Scientist: The target is a ubiquitin-like domain-containing protein from Rotaria: MGRTFQFDVEDSTTVQQLKQLLLNKSSIKYDLEKMYLINIQNRDVLLKDEETLGYYDVQDDSEIQLHDLTKVTRNFGTIGLRFIDPSDTKSFKRTPWATEAPRWRIAGRGLCLEGICDNPQCEANGTQVIMNIGYTTFDIVADTDATTTKCPICDSFVEPITCGFNNCWWRYEGKKKEQQGNNKAPIKCSSDWQQADDAYHYFDQETNSSVTWTQLKFEVVKNT

The starting nanobody, numbered sequentially along its chain, is: QVQLQESGGGLVQAGGSLRLSCAASEHIDSNFSVGWFRQAPGKEREFVAAIVLRSGRTYYADSVKGRFTISRDNAKRTQYLQMSSLKPEDTAVYYCAAKSLNYYGTPRPDNYYWGQGTQVTVSS

Computed backbone of the complex, before any changes:
């Protein structure tokens, strides 16, 4: 957009109400179902229609960007997410299945994502949960949202920070920024197809440094 | 070690408002969740509200949702709890809390840093 609007709103104002105010004042003709809002101070969280601005801790001086889902998905290439670096093969580990695990540590077949559940009311709060994605193509940057990466216990959004594989062939391709983050263009990287057998394959987070990804797409298929 | 100091408690009429503040002695990075718990006499400490510093996501107990709002000023290392439409049932000692989120650990039942508490009393 290129226009800036100012609104007097309360913490109790919903995201849907803000969208409607923006449409009314701007004379913009957007489909409300395809609009979404991003707080510039927290670009990795989409503002859901039913939640309030107070829910997302939107400040008086916050800058909110309007995005059209059908047009903006390509612009997410400039917004990065921190995630494990799968090119660090030295950190890649294999562990046999455990006989017991908490309900939030049960891996499904194919791609698993992992992140910390930060819901204080959840049994898994403060622990790393497994989010089963399966056999699919999944871009950590483009496909992460409150419907795709959520705690298996409380359904709250979980930011994925690492991943694991089992019973699949997988590869990745992506664009990452150097660790010291500067104005340099992201570096392209990818892998050949790799096989994960019937055990959990993951990256040792103690030795694998997270990097900022502008794109990180996993392709995951069944073993044949 | 992080030390937390609450302020802003006091006596208020039912239906009134108060704003609690909690300042941290040192910088708390984005790996933390900060928030508030409360404890009424003879009752267990209960969760009230939290904000996750990494994402800005907020959480509220059902009993306060819609009436209380948590916010954070990172430059001042201070979180705020704006309480409105206060009820006598909100009477409690309110504790500021900070929790370091574990990326690699097993679940820990108690890994909070706690403030000393501030009394909120809501008269009928």
């Amino acid at each position: 957009m290129g226009r800036t609007f100012q609104f007097d709103v309360e913490d109790s104002t919903t995201v849907q109400q803000l969208k409607q105010l923006l449409l009314n004042k701007s004379s913009i003709k957007y489909d409300l179902e395809k609009m979404y809002l991003i707080n510039i101070q927290n670009r990795d969280v989409l503002l859901k229609d039913e939640e309030t601005l107070g829910y997302y801790d939107v400040q008086d001086d916050s800058e909110i960007q309007l995005h059209d889902l059908t047009k903006v998905t390509r612009n997410f290439g400039t917004i990065g997410l921190r995630f494990i670096d799968p090119s660090d093969t030295k950190s890649f580990k294999r562990t046999p299945w455990a006989t017991e695990a908490p309900r939030w540590r049960i891996a499904g077949r194919g791609l698993c994502l992992e992140g910390i559940c930060d819901n204080p009311q959840c049994e898994a709060n403060g622990t790393q949960v497994i989010m089963n994605i399966g056999y699919t193509t999944f871009d950590i940057v483009a496909d992460t949202d409150a419907t795709t990466t959520k705690c298996p216990i409380c359904d709250s959004f979980v930011e994925p920070i690492t991943c694991g594989f089992n019973n699949c062939w997988w590869r990745y391709e992506g664009k990452k920024k150097e660790q010291q983050g500067n104005n340099k263009a992201p570096i392209k990287c990818s892998s050949d197809w790799q096989q994960a057998d019937d055990a959990y394959h993951y990256f040792d987070q103690e030795t694998n440094s997270s990097v900022t990804w502008t794109q990180l797409k996993f392709e995951v298929v069944k073993n044949t | 070690q992080v030390q937390l100091q609450e302020s802003g408690g006091g006596l208020v009429q039912a239906g009134g408002s108060l704003r609690l503040s909690c300042a941290a002695s040192e910088h708390i990075d984005s790996n933390f969740s900060v928030g508030w718990f409360r404890q009424a006499p003879g009752k267990e400490r209960e969760f009230v509200a939290a904000i996750v510093l990494r994402s800005g996501r907020t959480y509220y107990a059902d009993s306060v949702k819609g009436r209380f709002t948590i916010s954070r000023d990172n430059a001042k290392r201070t979180q705020y709890l704006q309480m409105s439409s206060l009820k006598p049932e909100d009477t409690a000692v309110y504790y500021c809390a900070a929790k370091s989120l574990n990326y690699y650990g097993t679940p820990r039942p108690d890994n909070y840093y706690w403030g000393q508490g501030t009394q909120v009393t809501v008269s009928s």

Colleague: All structures and binding outcomes here are computed predictions, not measurements.

Scientist: What does Y104W, in the binder's CDR3 loop, do?

Colleague: Tyr104 has no assignable contacts, because the starting design cannot be placed reliably. The candidate is predicted to bind far more tightly and becomes the parent. Trp104 rests against target Arg82 and Ile161, whose nonpolar surfaces probably suit its broader ring.

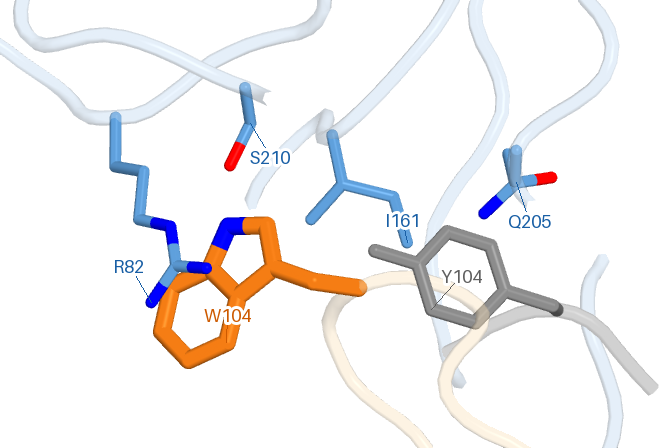
Y104W near target Arg82, Ile161, Gln205 and Ser210, with the old binder overlaid on the new pose, the old side chain gray, the new orange and target residues blue. In every panel, a dashed line is a polar contact in that particular model; the discussion ignores those that don't recur across predictions.

Scientist: And R57F, in CDR2?

Colleague: Arg57 grazes target Asp118 and Phe157. The substitution is predicted to diminish binding greatly, so arginine stays. No dependable pose emerges, but a positive charge near Asp118 may matter more than such light contact suggests.

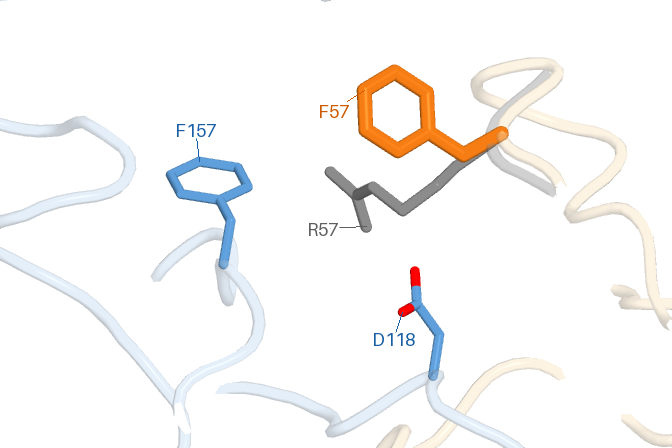
R57F overlaid on the parent's pose, beside target Asp118 and Phe157.

Scientist: What about R54Q, in the same loop?

Colleague: Arg54 forms a salt bridge with target Glu159. This candidate is expected to be a much weaker binder and is dropped. The binder shifts and Gln54 finds no lasting partner, probably because a neutral amide cannot replace the charge pairing.

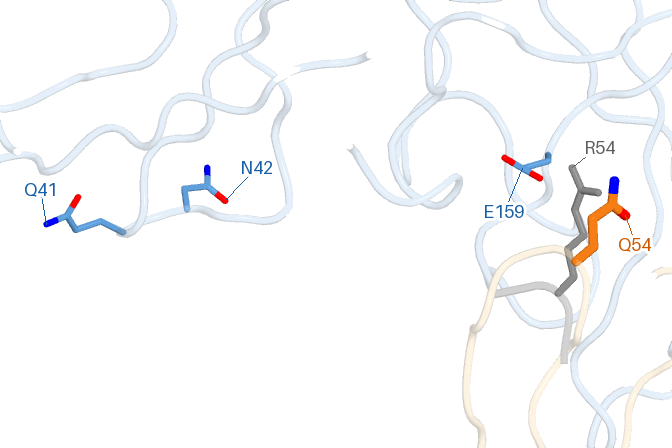
R54Q with target Gln41, Asn42 and Glu159.

Scientist: How does S30D/S100N/Y103P fare?

Colleague: Ser30 in CDR1 and Ser100 in CDR3 have no consistent contacts, while Tyr103 brushes target Ile116, Asp118 and Ile161. The combination is predicted to boost binding, and all three substitutions join Trp104 in the parent. In an adjusted pose, Pro103 sits against Ile116 and Ile161 and makes a backbone hydrogen bond to target Gln205, while Trp104 gains target Ile84. Asp30 and Asn100 remain unengaged. Proline may shape the loop to fit this hydrophobic patch, though this candidate cannot separate the three effects.

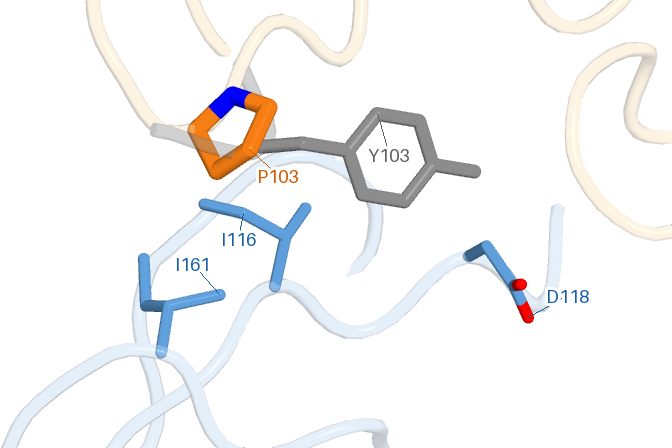
Y103P with target Ile116, Asp118 and Ile161.

Scientist: What happens with K99S, in CDR3?

Colleague: Lys99 lightly contacts target Asn125 and Gly126. Serine is predicted to destabilize the complex severely, so the parent stands. The candidate has no trustworthy placement, and those faint contacts do not explain so large an effect.

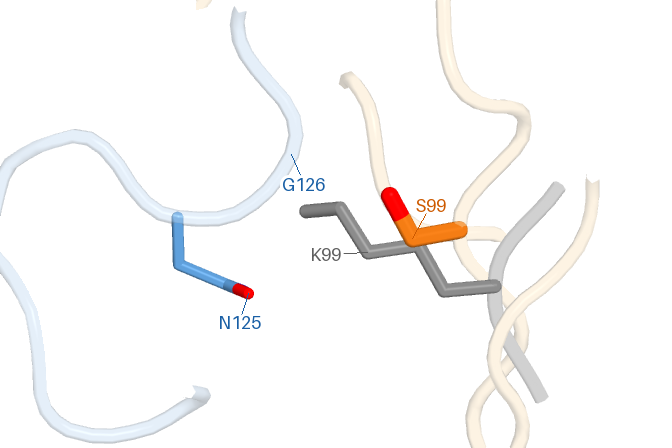
K99S with target Asn125 and Gly126.

Scientist: And D29S/W104Y/T106S?

Colleague: Asp29 in CDR1 and Thr106 in CDR3 lack stable contacts, whereas Trp104 now lies against target Arg82, Phe83, Ile84, Ile161 and Ser210. The candidate is inferior by the score and is set aside. The pose moves, and Tyr104 leans on target Gln205 instead. Binder Pro103 loses Ile161, and binder Tyr112 loses its hydrogen bond to target Asn125. Neither new serine engages the target. The smaller ring is the likeliest cause, although the other substitutions could contribute.

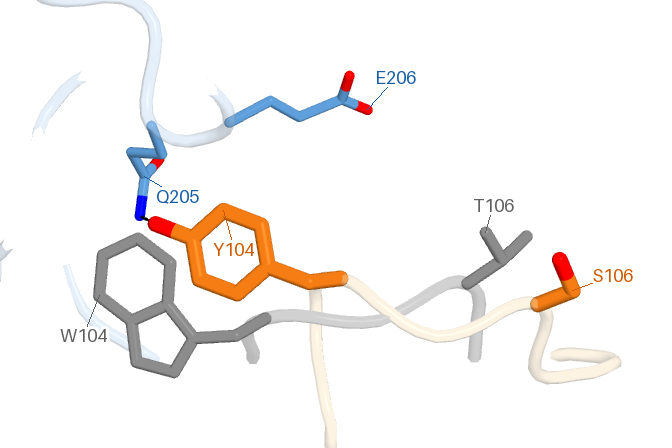
W104Y/T106S near target Gln205 and Glu206, with the old binder overlaid on the new pose.

Scientist: What does Y59H do in CDR2?

Colleague: Tyr59 hydrogen-bonds to target Asp118 and lies along Asp118, Asn119 and Pro120. With histidine, the nanobody is predicted to bind more weakly, so tyrosine is retained. His59 keeps those contacts and adds a hydrogen bond to the Asp118 backbone, but the pose changes. The contacts alone do not explain the decline; an extra hydrogen bond need not improve the overall fit.

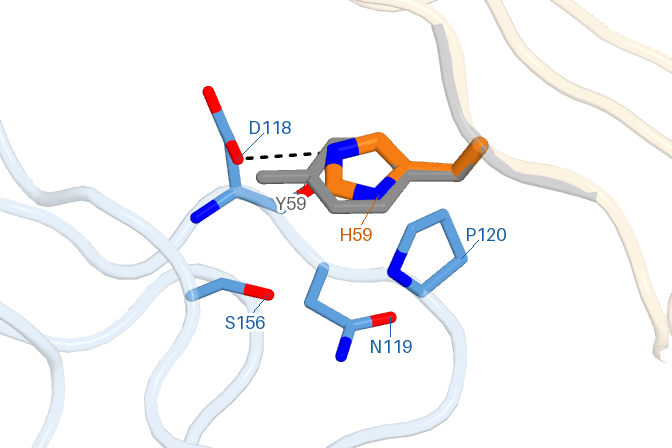
Y59H near target Asp118, Asn119, Pro120 and Ser156, with the old binder overlaid on the new pose.

Scientist: How about S55T/R57H/K99Y?

Colleague: Ser55 in CDR2 has no regular partner. Arg57 skims target Asp118 and Phe157, and Lys99 skims target Asn125 and Gly126. A much weaker binder is expected, and the parent is unchanged. No reliable pose is found. Losing two positive charges may be responsible, consistent with the single substitutions at 57 and 99.

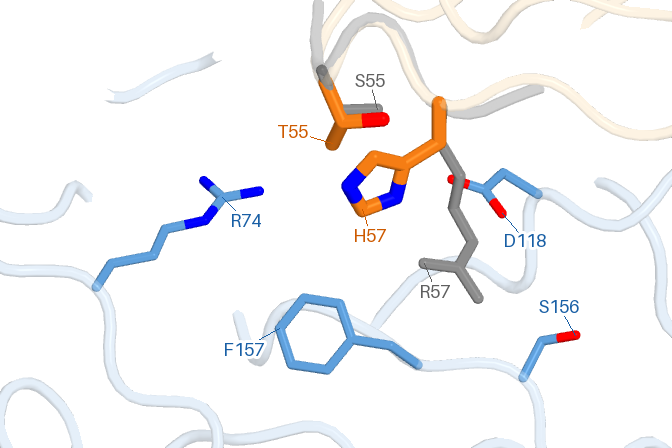
S55T/R57H overlaid on the parent's pose, near target Arg74, Asp118, Ser156 and Phe157.

Scientist: What about W104Q alone?

Colleague: Trp104 covers the target patch around Arg82, Ile84 and Ile161. Glutamine is predicted to diminish binding sharply and is not kept. The binder repositions, leaving Gln104 just within reach of target Gln128 and Glu206. Binder Leu101 loses target Ile116, and Pro103 loses both Ile161 and its backbone bond to Gln205. This suggests that tryptophan anchors the surrounding loop in a way a flexible polar side chain cannot.

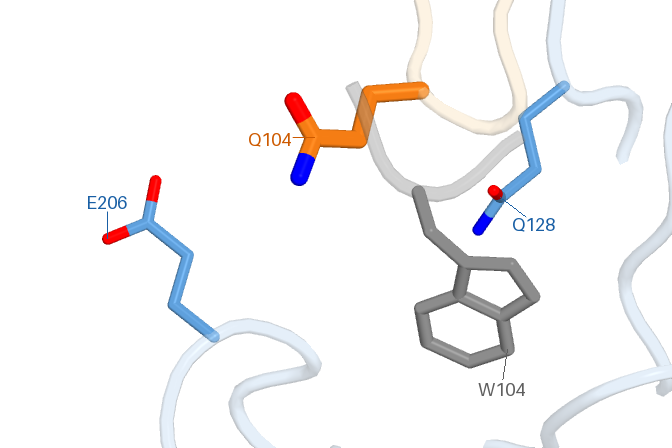
W104Q near target Gln128 and Glu206, with the old binder overlaid on the new pose.

Scientist: And its neighbor, P103A?

Colleague: Pro103 contacts target Ile116 and Ile161, with its backbone bonded to Gln205. By the score, alanine is far inferior, so proline stays. In a shifted pose, Ala103 keeps Ile116 and the hydrogen bond but loses Ile161. Proline's ring probably supplies both nonpolar surface and backbone rigidity.

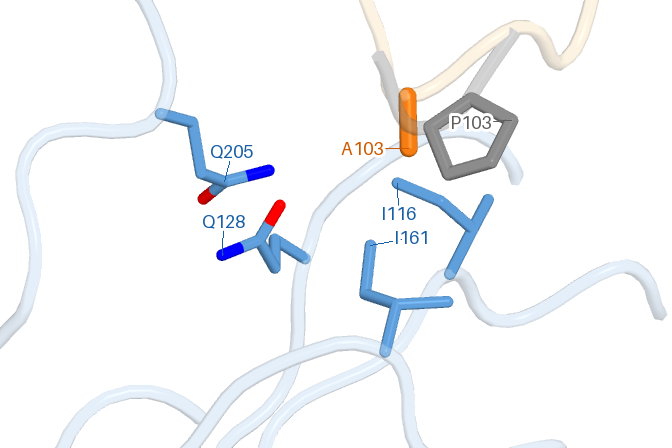
P103A with target Ile116, Gln128, Ile161 and Gln205.

Scientist: What comes of R57L/Y59F/P109K?

Colleague: Arg57 sits at the edge of target Asp118 and Phe157, Tyr59 bonds to Asp118 and lines its loop, and Pro109 in CDR3 has no persistent contact. The set is predicted to destabilize the complex greatly and is discarded. Its placement is uncertain. Removing both a positive charge and a hydroxyl near Asp118 is a plausible cause, though neither is isolated here.

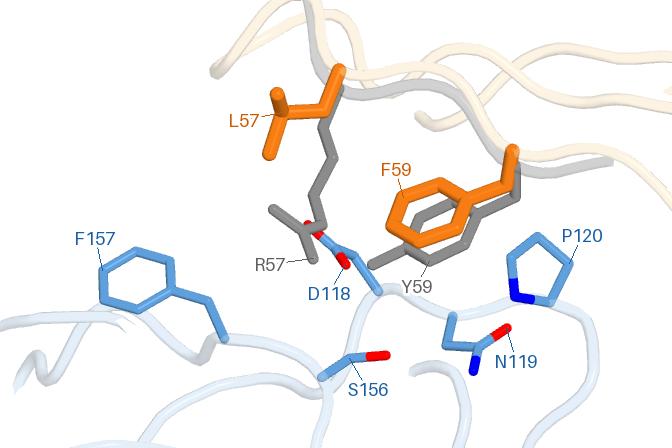
R57L/Y59F overlaid on the parent's pose, near target Asp118, Asn119, Pro120, Ser156 and Phe157.

Scientist: And Y59K/P103T/P107Y?

Colleague: Tyr59 lies along target Asp118 to Pro120, and Pro103 meets target Ile116, Ile161 and Gln205. Pro107 in CDR3 makes no sustained contact. This candidate is predicted to bind far more weakly, leaving the parent in place. It has no convincing pose, perhaps because two contact regions are disturbed while CDR3 loses two stiffening prolines.

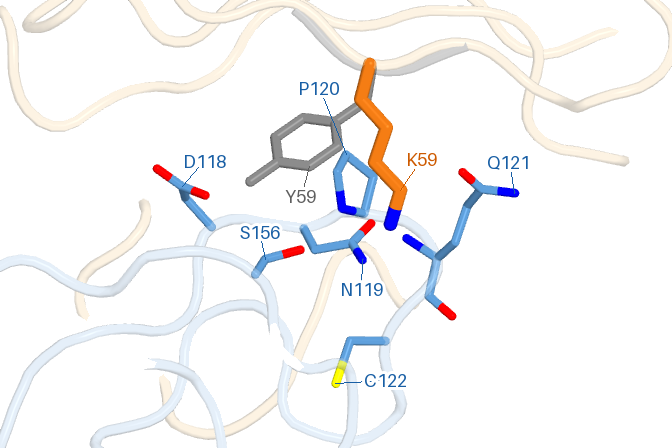
Y59K overlaid on the parent's pose, near target Asp118 through Cys122 and Ser156.

Scientist: How does A50V/Y59S/P107A compare?

Colleague: Ala50 in CDR2 just reaches target Pro120, Tyr59 rests on that same target loop, and Pro107 has no fixed partner. Predicted binding is greatly diminished, so none is carried forward. The binder cannot be positioned with confidence. Serine is probably too short to replace tyrosine's packing, although valine crowding or a looser CDR3 could also matter.

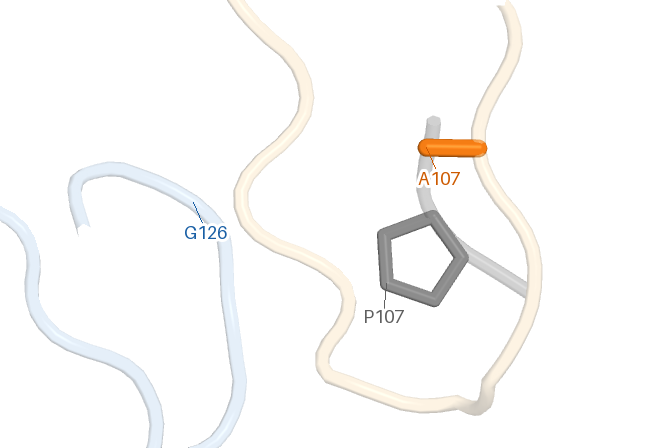
P107A overlaid on the parent's pose, with target Gly126.

Scientist: What about R57Y/Y59K/P103Y?

Colleague: Arg57 and Tyr59 both meet target Asp118, the arginine only lightly, while Pro103 sits on target Ile116 and Ile161. The candidate is far inferior by the score and is not adopted. Without a credible pose, explanations are tentative, but lysine at 59 apparently cannot make up for the lost arginine, tyrosine and proline together.

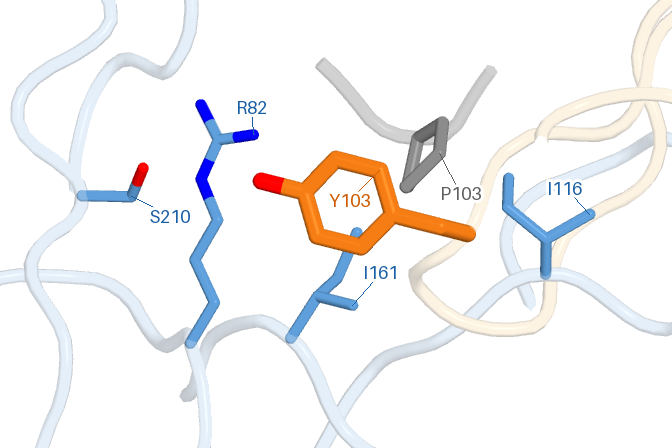
P103Y overlaid on the parent's pose, near target Arg82, Ile116, Ile161 and Ser210.

Scientist: And S55I/W104Q/P109E?

Colleague: Ser55 and Pro109 lack enduring contacts, while Trp104 spans target Arg82 to Ile84, Ile161 and Ser210. This is expected to be a far weaker binder, and the parent holds. No clear pose appears. W104Q alone carries a large predicted penalty, so losing the tryptophan could be explanation enough.

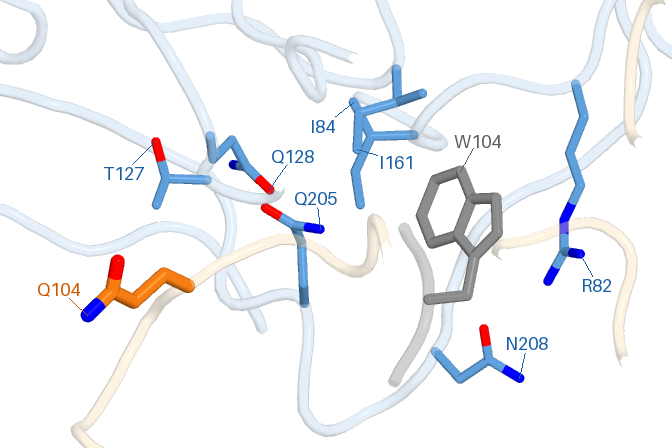
W104Q overlaid on the parent's pose, with target residues including Arg82, Ile84, Ile161 and Gln205.

Scientist: Which design is best overall?

Colleague: The one carrying S30D/S100N/Y103P/Y104W, which has a confidently modelled interface and is predicted to bind far more tightly than the start: QVQLQESGGGLVQAGGSLRLSCAASEHIDDNFSVGWFRQAPGKEREFVAAIVLRSGRTYYADSVKGRFTISRDNAKRTQYLQMSSLKPEDTAVYYCAAKNLNPWGTPRPDNYYWGQGTQVTVSS

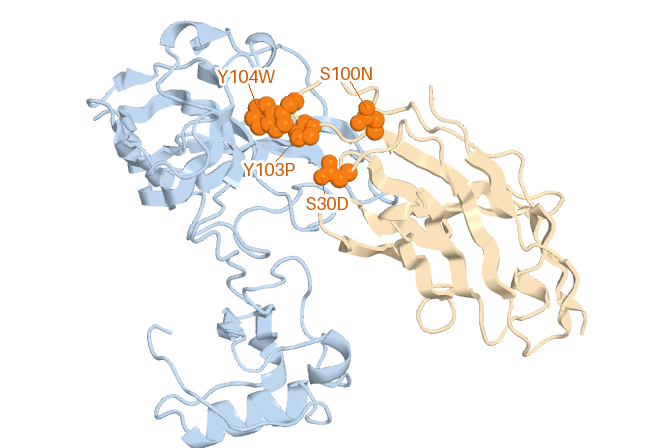
The whole final complex, with the target pale blue, the binder pale orange and side chains that differ from the start as orange spheres.

Scientist: What does this target want from a binder?

Colleague: The predictions favor a hydrophobic CDR3 against the target's strands: a large aromatic tryptophan at 104 over Arg82, Phe83, Ile84, Ile161 and Ser210, a rigid proline at 103 on Ile116 and Ile161, and Leu101 on Ile116. For the target's Asp118 loop, they favor binder Tyr59, offering both a ring and a hydrogen bond. Binder Phe47 rests on target Pro120 and Gln121, Val52 meets Asp118, and Tyr112 bonds to Asn125, though these three and Leu101 are never varied.

They also favor keeping binder Arg54, Arg57 and Lys99, all positively charged, although none is among the final design's main contacts. They disfavor smaller or more polar residues at 104, alanine at 103, histidine at 59, and treating a lightly contacting residue as free to change.